Single and combined substitutions in a minibinder against a SET domain methyltransferase

The target is a bacterial SET domain-containing protein-lysine N-methyltransferase.

Target sequence: MQAVLQKSGQVEMAEKKSLAVKKVRNGRGIVALKAFRRGAIVMEVVGKIVTDDEVWGYWEIDERLGANCYRYDDDHYLDPDGQIGAFANHSCNPNTGLVKRGRRLLLKAIAPIAAGDEVTHDYSTLLGGDDVWTMRCNCGESNCRRTVRNVGKLPAARVREYRKLGIIPDFIYATRNLKV

Starting binder sequence: MTEEELFKKMKEELHKILVDFQRGVRKTKKSIKKGDKKQAKKDLKELKKVKEEFIKVYDKYKKLFAGSKNKDIINQLKNYHLDIEEANDIIKAQ

A model of the two together, with the target as the first chain:
Amino acid sequence: MQAVLQKSGQVEMAEKKSLAVKKVRNGRGIVALKAFRRGAIVMEVVGKIVTDDEVWGYWEIDERLGANCYRYDDDHYLDPDGQIGAFANHSCNPNTGLVKRGRRLLLKAIAPIAAGDEVTHDYSTLLGGDDVWTMRCNCGESNCRRTVRNVGKLPAARVREYRKLGIIPDFIYATRNLKV
Amino acid sequence: MTEEELFKKMKEELHKILVDFQRGVRKTKKSIKKGDKKQAKKDLKELKKVKEEFIKVYDKYKKLFAGSKNKDIINQLKNYHLDIEEANDIIKAQ
């Protein structure tokens, strides 16, 4: 009994030790506590699946409440409130990207991640050409776009790279050329 | 009204119209997906009205903030201009 409890506690603590929410350049962010190799699954984005109508209600209360939700499919978002995924910040030079496997949203490493690195993804990969929202970017990267815009505004070479890496969901990619 | 109070009021007013526009975009897409061409045409007409309302309010605040040196205000107005470009692109693609 005692060995089983200690073993269970050790497993739980090890999982919690892989990531932490810490103060970073622009508020709070997710920081790796161990290395992740390119291609590794860094985390699952866990949360409540909500309708687009519910998210508009969030936006009417506070823009940040709506903006924190991840596009899940054409009609739904994932609300990460109370979960670690609520702290995943944008970078124009990210070290992860979002992949959807079945019903799960995952952050996959697209570059080596060292302990102490902030875990970031490119928000443009979750903004369809049918999204009107923009955000000022202060990520500090040499390739900073200054403003985060939807997937249709990314340079074509960047879109090709992200698609090869599998980090633009199909339903987002399908919207990229709403402007002909 | 102070510049700070005016800035807050601009954000509240324009944010509300942006939410209405985003809601209208998704409503239009749903009508198209269902094959309801009559409703989709009505939805698109409403989207154009919401965009024109946004531009009108944006132009009001752009004039009120003319000559402002506040970087946050300048940057916010630039972002709203990009939002107008996004809205135009979405409507044109329909």
């Amino acid at each position: 009994m005692q060995a089983v409890l200690q073993k269970s506690g050790q497993v739980e603590m090890a999982e919690k030790k892989s990531l932490a929410v810490k103060k970073v350049r622009n508020g709070r962010g997710i920081v790796a506590l161990k290395a992740f190799r390119r291609g590794a699954i860094v985390m699952e984005v866990v949360g409540k699946i909500v309708t687009d109508d519910e998210v508009w209600g969030y936006w009417e209360i506070d823009e940040r409440l709506g903006a924190n939700c991840y596009r899940y499919d054409d009609d739904h978002y994932l609300d990460p409130d109370g979960q670690i995924g609520a702290f995943a910040n944008h970078s124009c030079n990210p070290n992860t990207g979002l992949v959807k496997r079945g019903r799960r949203l995952l952050l996959k490493a697209i570059a080596p991640i060292a302990a102490g690195d902030e875990v970031t993804h490119d928000y443009s990969t979750l903004l369809g050409g049918d999204d009107v929202w923009t955000m000022r970017c202060n990520c500090g990267e040499s390739n900073c776009r200054r403003t985060v815009r939807n997937v249709g505004k990314l340079p074509a070479a960047r879109v090709r790279e992200y698609r090869k890496l599998g980090i633009i969901p199909d339903f987002i990619y399908a919207t990229r050329n709403l402007k002909v | 009204m102070t510049e700070e109070e005016l800035f807050k009021k601009m954000k509240e007013e324009l944010h509300k119209i942006l939410v209405d526009f985003q809601r209208g975009v998704r409503k239009t897409k749903k009508s198209i997906k269902k094959g309801d061409k009559k409703q989709a045409k009505k939805d698109l007409k409403e989207l154009k009205k919401v965009k024109e309302e946004f531009i009108k309010v944006y132009d009001k605040y752009k004039k009120l903030f003319a000559g402002s040196k506040n970087k946050d205000i300048i940057n916010q107005l630039k972002n709203y201009h990009l939002d107008i470009e996004e809205a135009n692109d979405i409507i044109k693609a329909q």

All structures and outcomes described here reflect how a computational model sees the interface, and none is an experimental measurement.

Step 1. L18T/Q22N/L82E makes the binder far less likely to bind, by the model, than the starting sequence, which remains the parent. In the parent, binder L18 rests against target V132, Q22 hydrogen-bonds to the target backbone at D130 and V132, and L82 meets target T147. The variant cannot be placed with confidence. A shorter amide and the loss of hydrophobic surface are both plausible causes, but their effects cannot be separated.

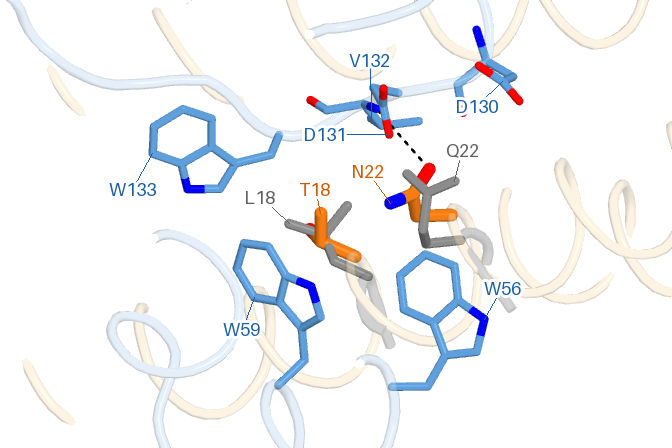
Q22N and L18T beside target W56, D130 and V132, with old side chains in gray, new ones in orange and target residues in blue. The close-ups each come from a single predicted structure, whose polar contacts are dashed; the text goes by what most predictions agree on, which may be fewer bonds.

Step 2. R26H is strongly disfavored by the calculation. From the binder's first helix, R26 forms salt bridges with target D130 and D131, hydrogen-bonds to Y77 and lies against W56, although it is also near the positive R71. Histidine, shorter and mostly uncharged, is probably a poor match for this acidic site, and no reliable binding mode emerges.

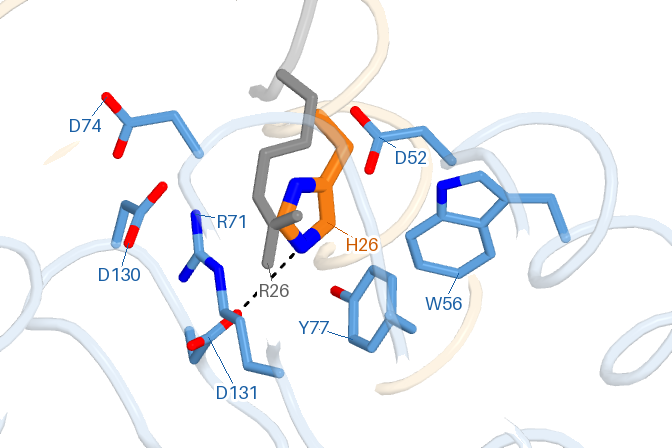
R26H among target W56, Y77, D130 and D131.

Step 3. With V25E/E86K/A93M, the design is expected to be a much weaker binder, and its position on the target becomes uncertain. In the parent, binder V25 touches target D130, E86 pairs with target R149, and A93 only grazes target L178 and K179. Placing an acid beside D130 and a base beside R149 suggests repulsion, though neither substitution is tested alone.

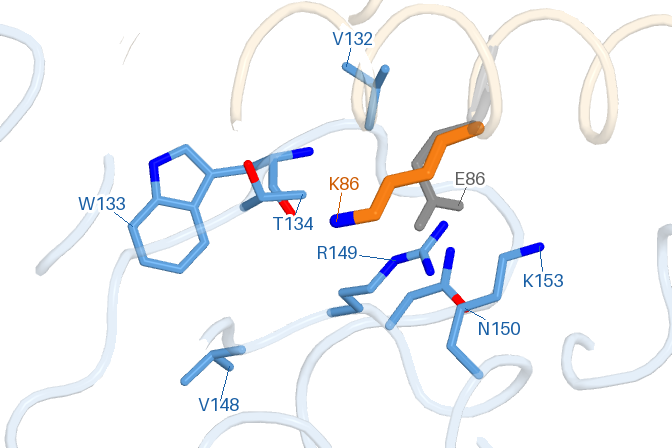
E86K, with the variant laid onto the parent's pose, near target V132, R149, N150 and K153.

Step 4. The calculation heavily disfavors R26E. The arginine's salt bridges and hydrogen bond disappear, and the glutamate sits close to the like charges of target D52 and D131. The disturbance spreads along the helix, with binder V25 losing its contact with target D130 and binder K33 its salt bridge to target D74. This region appears to reject added negative charge.

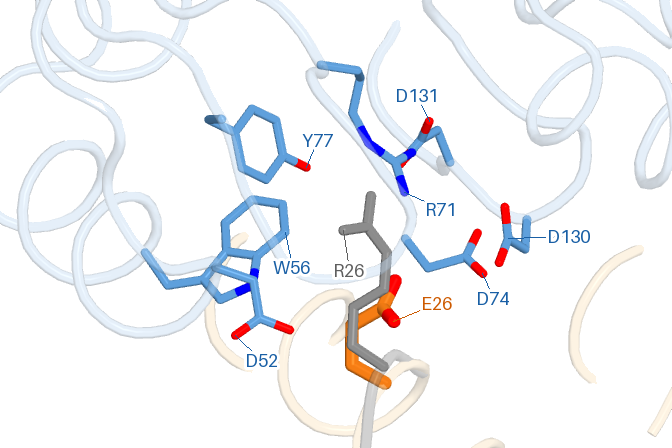
R26E near target D52, Y77, D130 and D131.

Step 5. D89K leaves the design less likely to bind, by the model. On the binder's third helix, D89 forms a salt bridge with target K153, whereas lysine faces the positive charges of both K153 and R149. Binder K29 also stops resting against target D130. Repulsion is again a likely explanation, this time at a basic patch of the target.

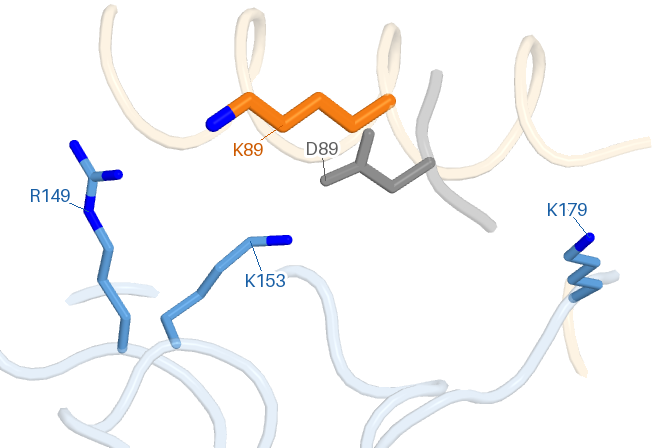
D89K beside target R149, K153 and K179.

Step 6. L18I is expected to give a far weaker binder. Leucine on the first helix sits against target V132, but isoleucine scarcely reaches it, and binder E86 loses its own contact with that valine. The two side chains are isomers, so the penalty probably reflects shape: branching next to the backbone changes where the hydrophobic bulk lies.

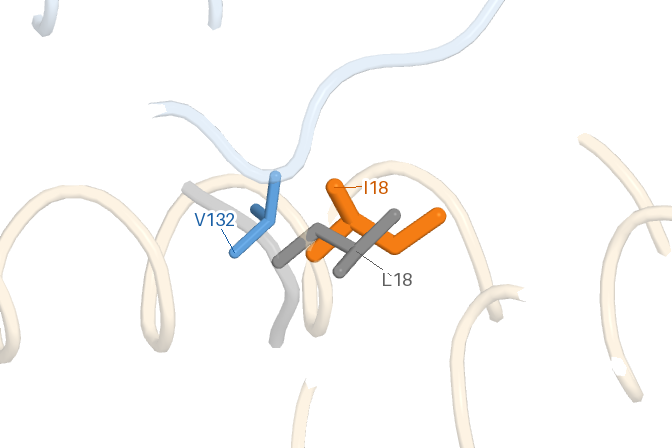
L18I next to target V132.

Step 7. The combination V25F/E85R/A93L is strongly disfavored by the calculation. Binder F25 keeps target D130 and adds V180, while binder L93 reaches target K179. However, R85 gives up the salt bridge to target R149, binder L18 leaves target V132, and binder H15 loses its hydrogen bond to the backbone of target W59. The contacts gained here and elsewhere apparently do not repay these losses.

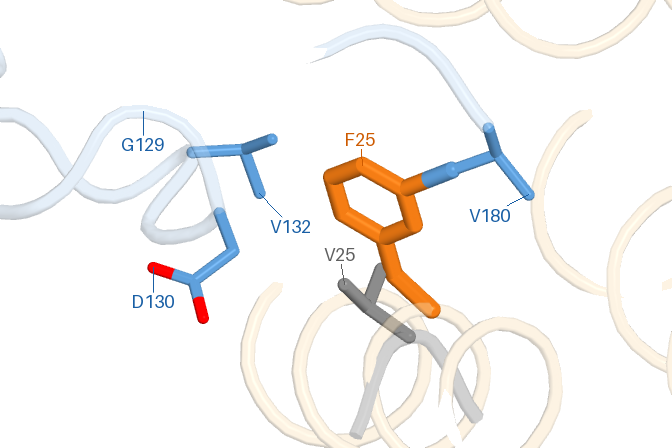
V25F with target G129, D130, V132 and V180.

Step 8. By the model, V25Y makes binding less likely. Tyrosine lies against target D130 just as valine does, and binder D72 gains a salt bridge with target R136. Yet binder H15 again loses its hydrogen bond to target W59, and binder K29 no longer rests on D130. Both losses also accompany F25, suggesting that a ring here shifts the seating of the first helix.

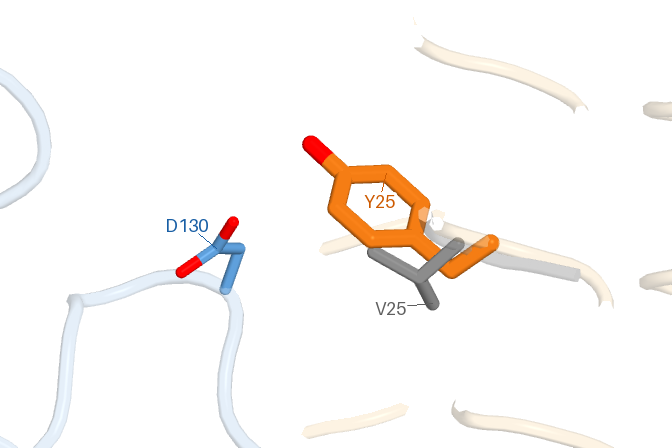
V25Y beside target D130.

Step 9. R26P is predicted to be a much weaker binder, with no dependable placement on the target. Proline cannot reproduce the arginine's bonds to target Y77, D130 and D131. It also lacks the backbone amide hydrogen that a helix uses for its own hydrogen bonding, so it may distort the surrounding binding surface.

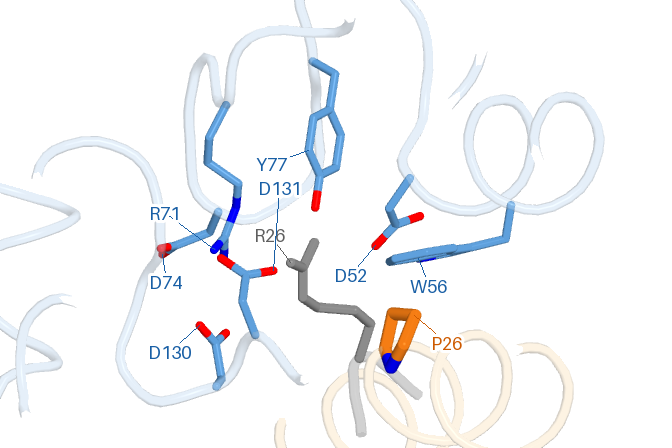
R26P near target W56, Y77, D130 and D131.

Step 10. K29R is favored by the calculation and enters the parent sequence. Like lysine, arginine at this first-helix position forms a salt bridge with target D130 despite the nearby positive R71. It also forms one with target D74 and lies against L178. Its longer reach and broad guanidinium group probably allow it to span acids on separate target loops.

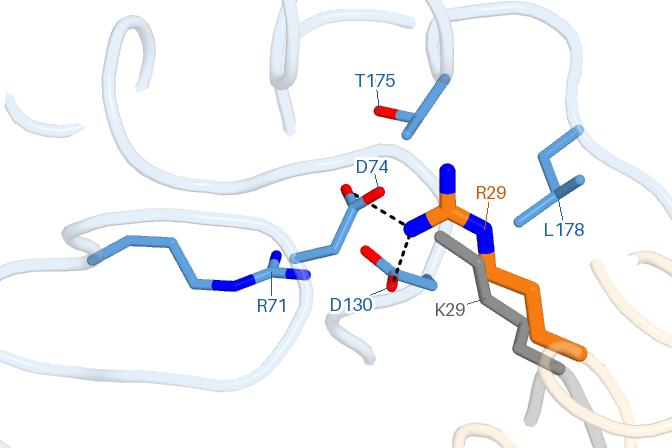
K29R among target R71, D74, D130 and L178.

Step 11. Relative to the new parent, V25H is far less likely to bind, by the model. The valine fits against target D130, whereas the histidine variant yields no trustworthy complex from which to read contacts. Together with V25Y, this suggests that the position suits a compact nonpolar side chain better than a ring.

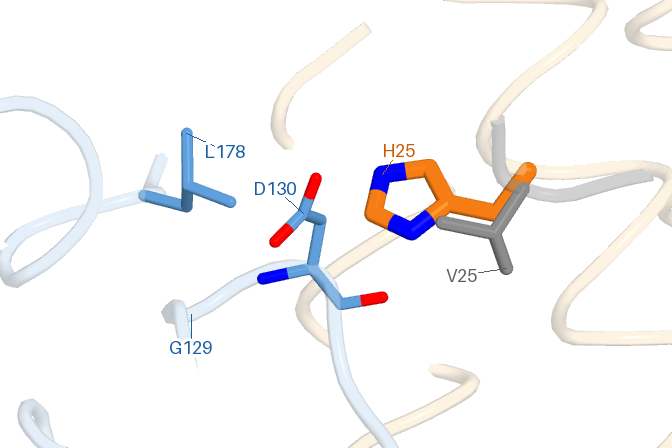
V25H near target G129, D130 and L178.

Step 12. L44K leaves predicted binding essentially unchanged and is not carried forward. This residue on the binder's second helix touches V180, the last residue of the target chain. Lysine preserves that contact and adds a hydrogen bond to the V180 backbone, which may be worth little at a potentially mobile chain end.

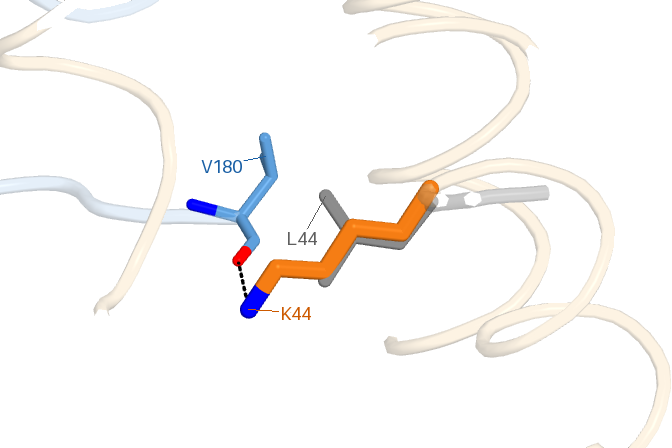
L44K next to target V180.

Step 13. N79L is expected to produce a stronger binder, and the parent sequence adopts it. Asparagine on the third helix only brushes target T134 and R136. Leucine settles against T134, M135 and R136, and its backbone hydrogen-bonds to T134. Binder Q22 and D83 also gain contacts with target D131 and V132, respectively. A larger nonpolar side chain seems to seat the binder more closely along this loop.

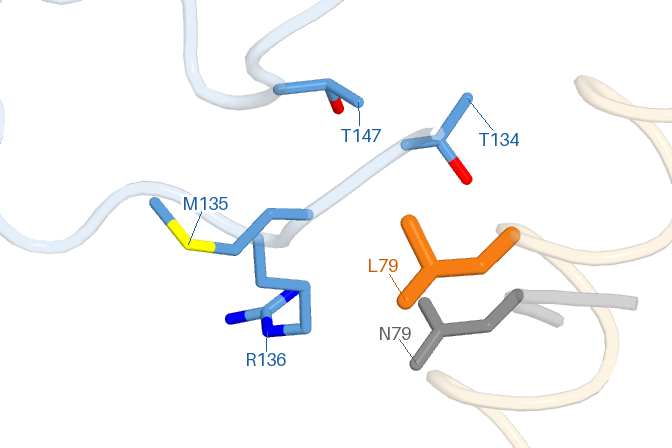
N79L alongside target T134, M135 and R136.

Step 14. The calculation favors K78H/D83V/E86N, and all three third-helix substitutions are retained. Binder V83 keeps the contact with target V132 but drops a hydrogen bond to T134. Binder N86 exchanges the glutamate's interactions with target R149, N150 and K153 for a hydrogen bond to the V132 backbone, while binder H78 merely skims target T147. Removing charges from around the hydrophobic V132 may help, although no single substitution can be credited.

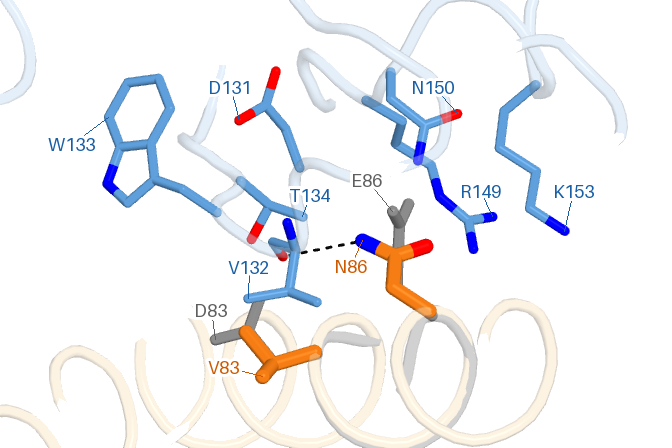
E86N and D83V near target V132, T134, R149 and N150.

Step 15. V25K/R29Y/K30H is much less likely to bind than its parent, according to the model. Binder Y29 hydrogen-bonds to target D74 but forfeits the arginine's salt bridges, and H30 abandons the one to target D52. Binder K25 gains a hydrogen bond to the target D130 backbone, while Q22 loses its bonds to that same loop. Binder R26 picks up target D52 and D74, apparently without compensating for the disrupted polar network.

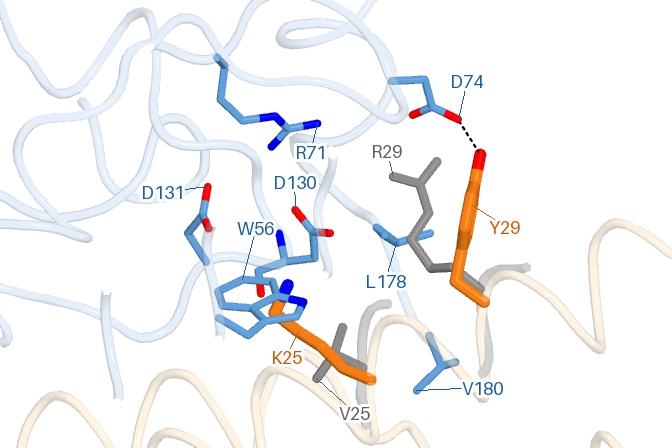
R29Y and V25K with target D74, D130 and L178.

Step 16. A weaker binder is expected from F21K/V83I/A87S. Binder K21 still touches target V132 and adds a hydrogen bond to the V180 backbone, but I83 retains only a glancing contact with V132, and S87 hardly engages the target. Binder T28, I32 and L44 all lose contact with target V180. Looser packing around these valines may outweigh new first-helix contacts with target W59 and E60.

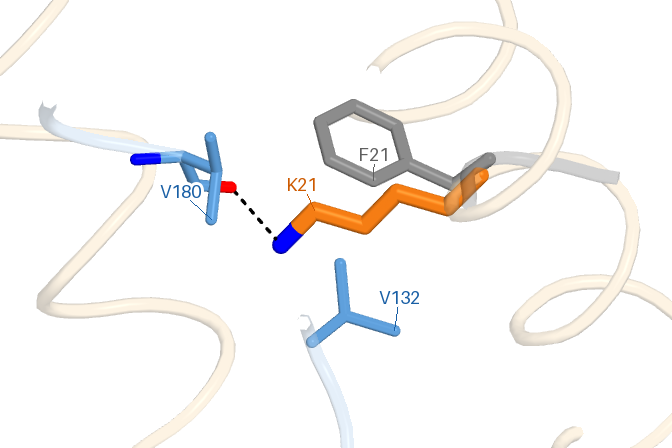
F21K near target V132 and V180.

Step 17. R26N/R29L/N86W is neither favored nor disfavored by the calculation, so the parent sequence stands. The arginines' salt bridges vanish, but binder N26 still touches target W56 and hydrogen-bonds to D130. Binder L29 lies against target D130, L178 and V180, and binder W86 meets target V132 while bonding to the G129 backbone. Given the earlier results at position 26, these contacts may be compensating for the lost charges.

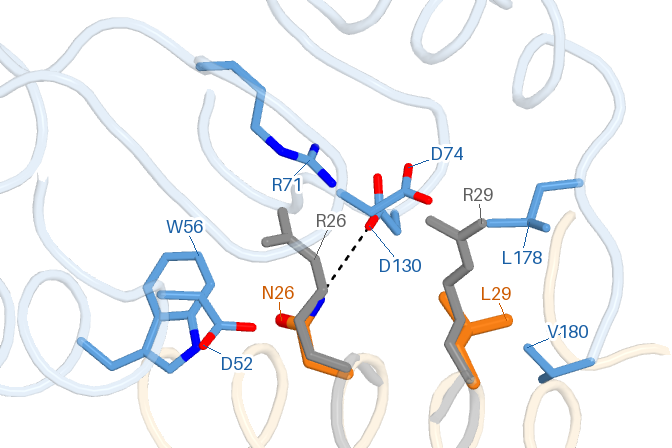
R26N and R29L among target W56, D130, L178 and V180.

Step 18. Q22V makes the design less likely to bind, by the model. Valine maintains the contact with target W56 but cannot form the glutamine's hydrogen bonds to the backbone of target D130 and V132. Because this substitution is made alone, it supports the inference that the amide helps to hold the first helix against the loop.

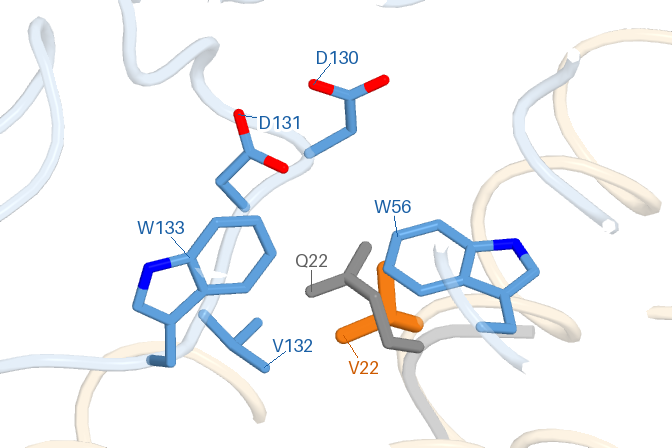
Q22V beside target W56, D130 and V132.

The best design overall is that of step 14, which carries K29R/K78H/N79L/D83V/E86N. It is expected to be a far stronger binder than the starting sequence, and its interface is predicted with confidence.

Final binder sequence: MTEEELFKKMKEELHKILVDFQRGVRKTRKSIKKGDKKQAKKDLKELKKVKEEFIKVYDKYKKLFAGSKNKDIINQLHLYHLVIENANDIIKAQ

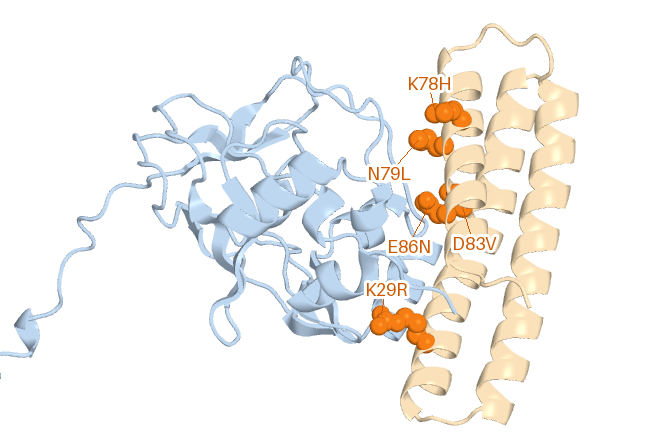
The whole final complex, with the target in pale blue, the binder in pale orange and side chains that differ from the start as orange spheres.

The predictions favor a binder that holds the target loop from D130 to R136 with two helices. On the binder's first helix, they prefer leucine at 18 against target V132, glutamine at 22 to bond to the loop backbone, and a compact valine at 25. Arginines at 26 and 29 suit the target acids D74, D130 and D131, although asparagine and leucine fare about as well when combined with tryptophan at 86. On the third helix, the favored residues are leucine at 79, the uncharged valine at 83 and asparagine at 86 (introduced together with histidine at 78), and aspartate at 89 opposite target K153.

The calculations disfavor larger side chains at binder position 25, histidine, proline or glutamate at 26, and positive charge facing target R149 and K153. They also caution against seemingly mild changes, such as isoleucine at 18, and against any shortening at 22 that gives up the hydrogen bonds to the target backbone.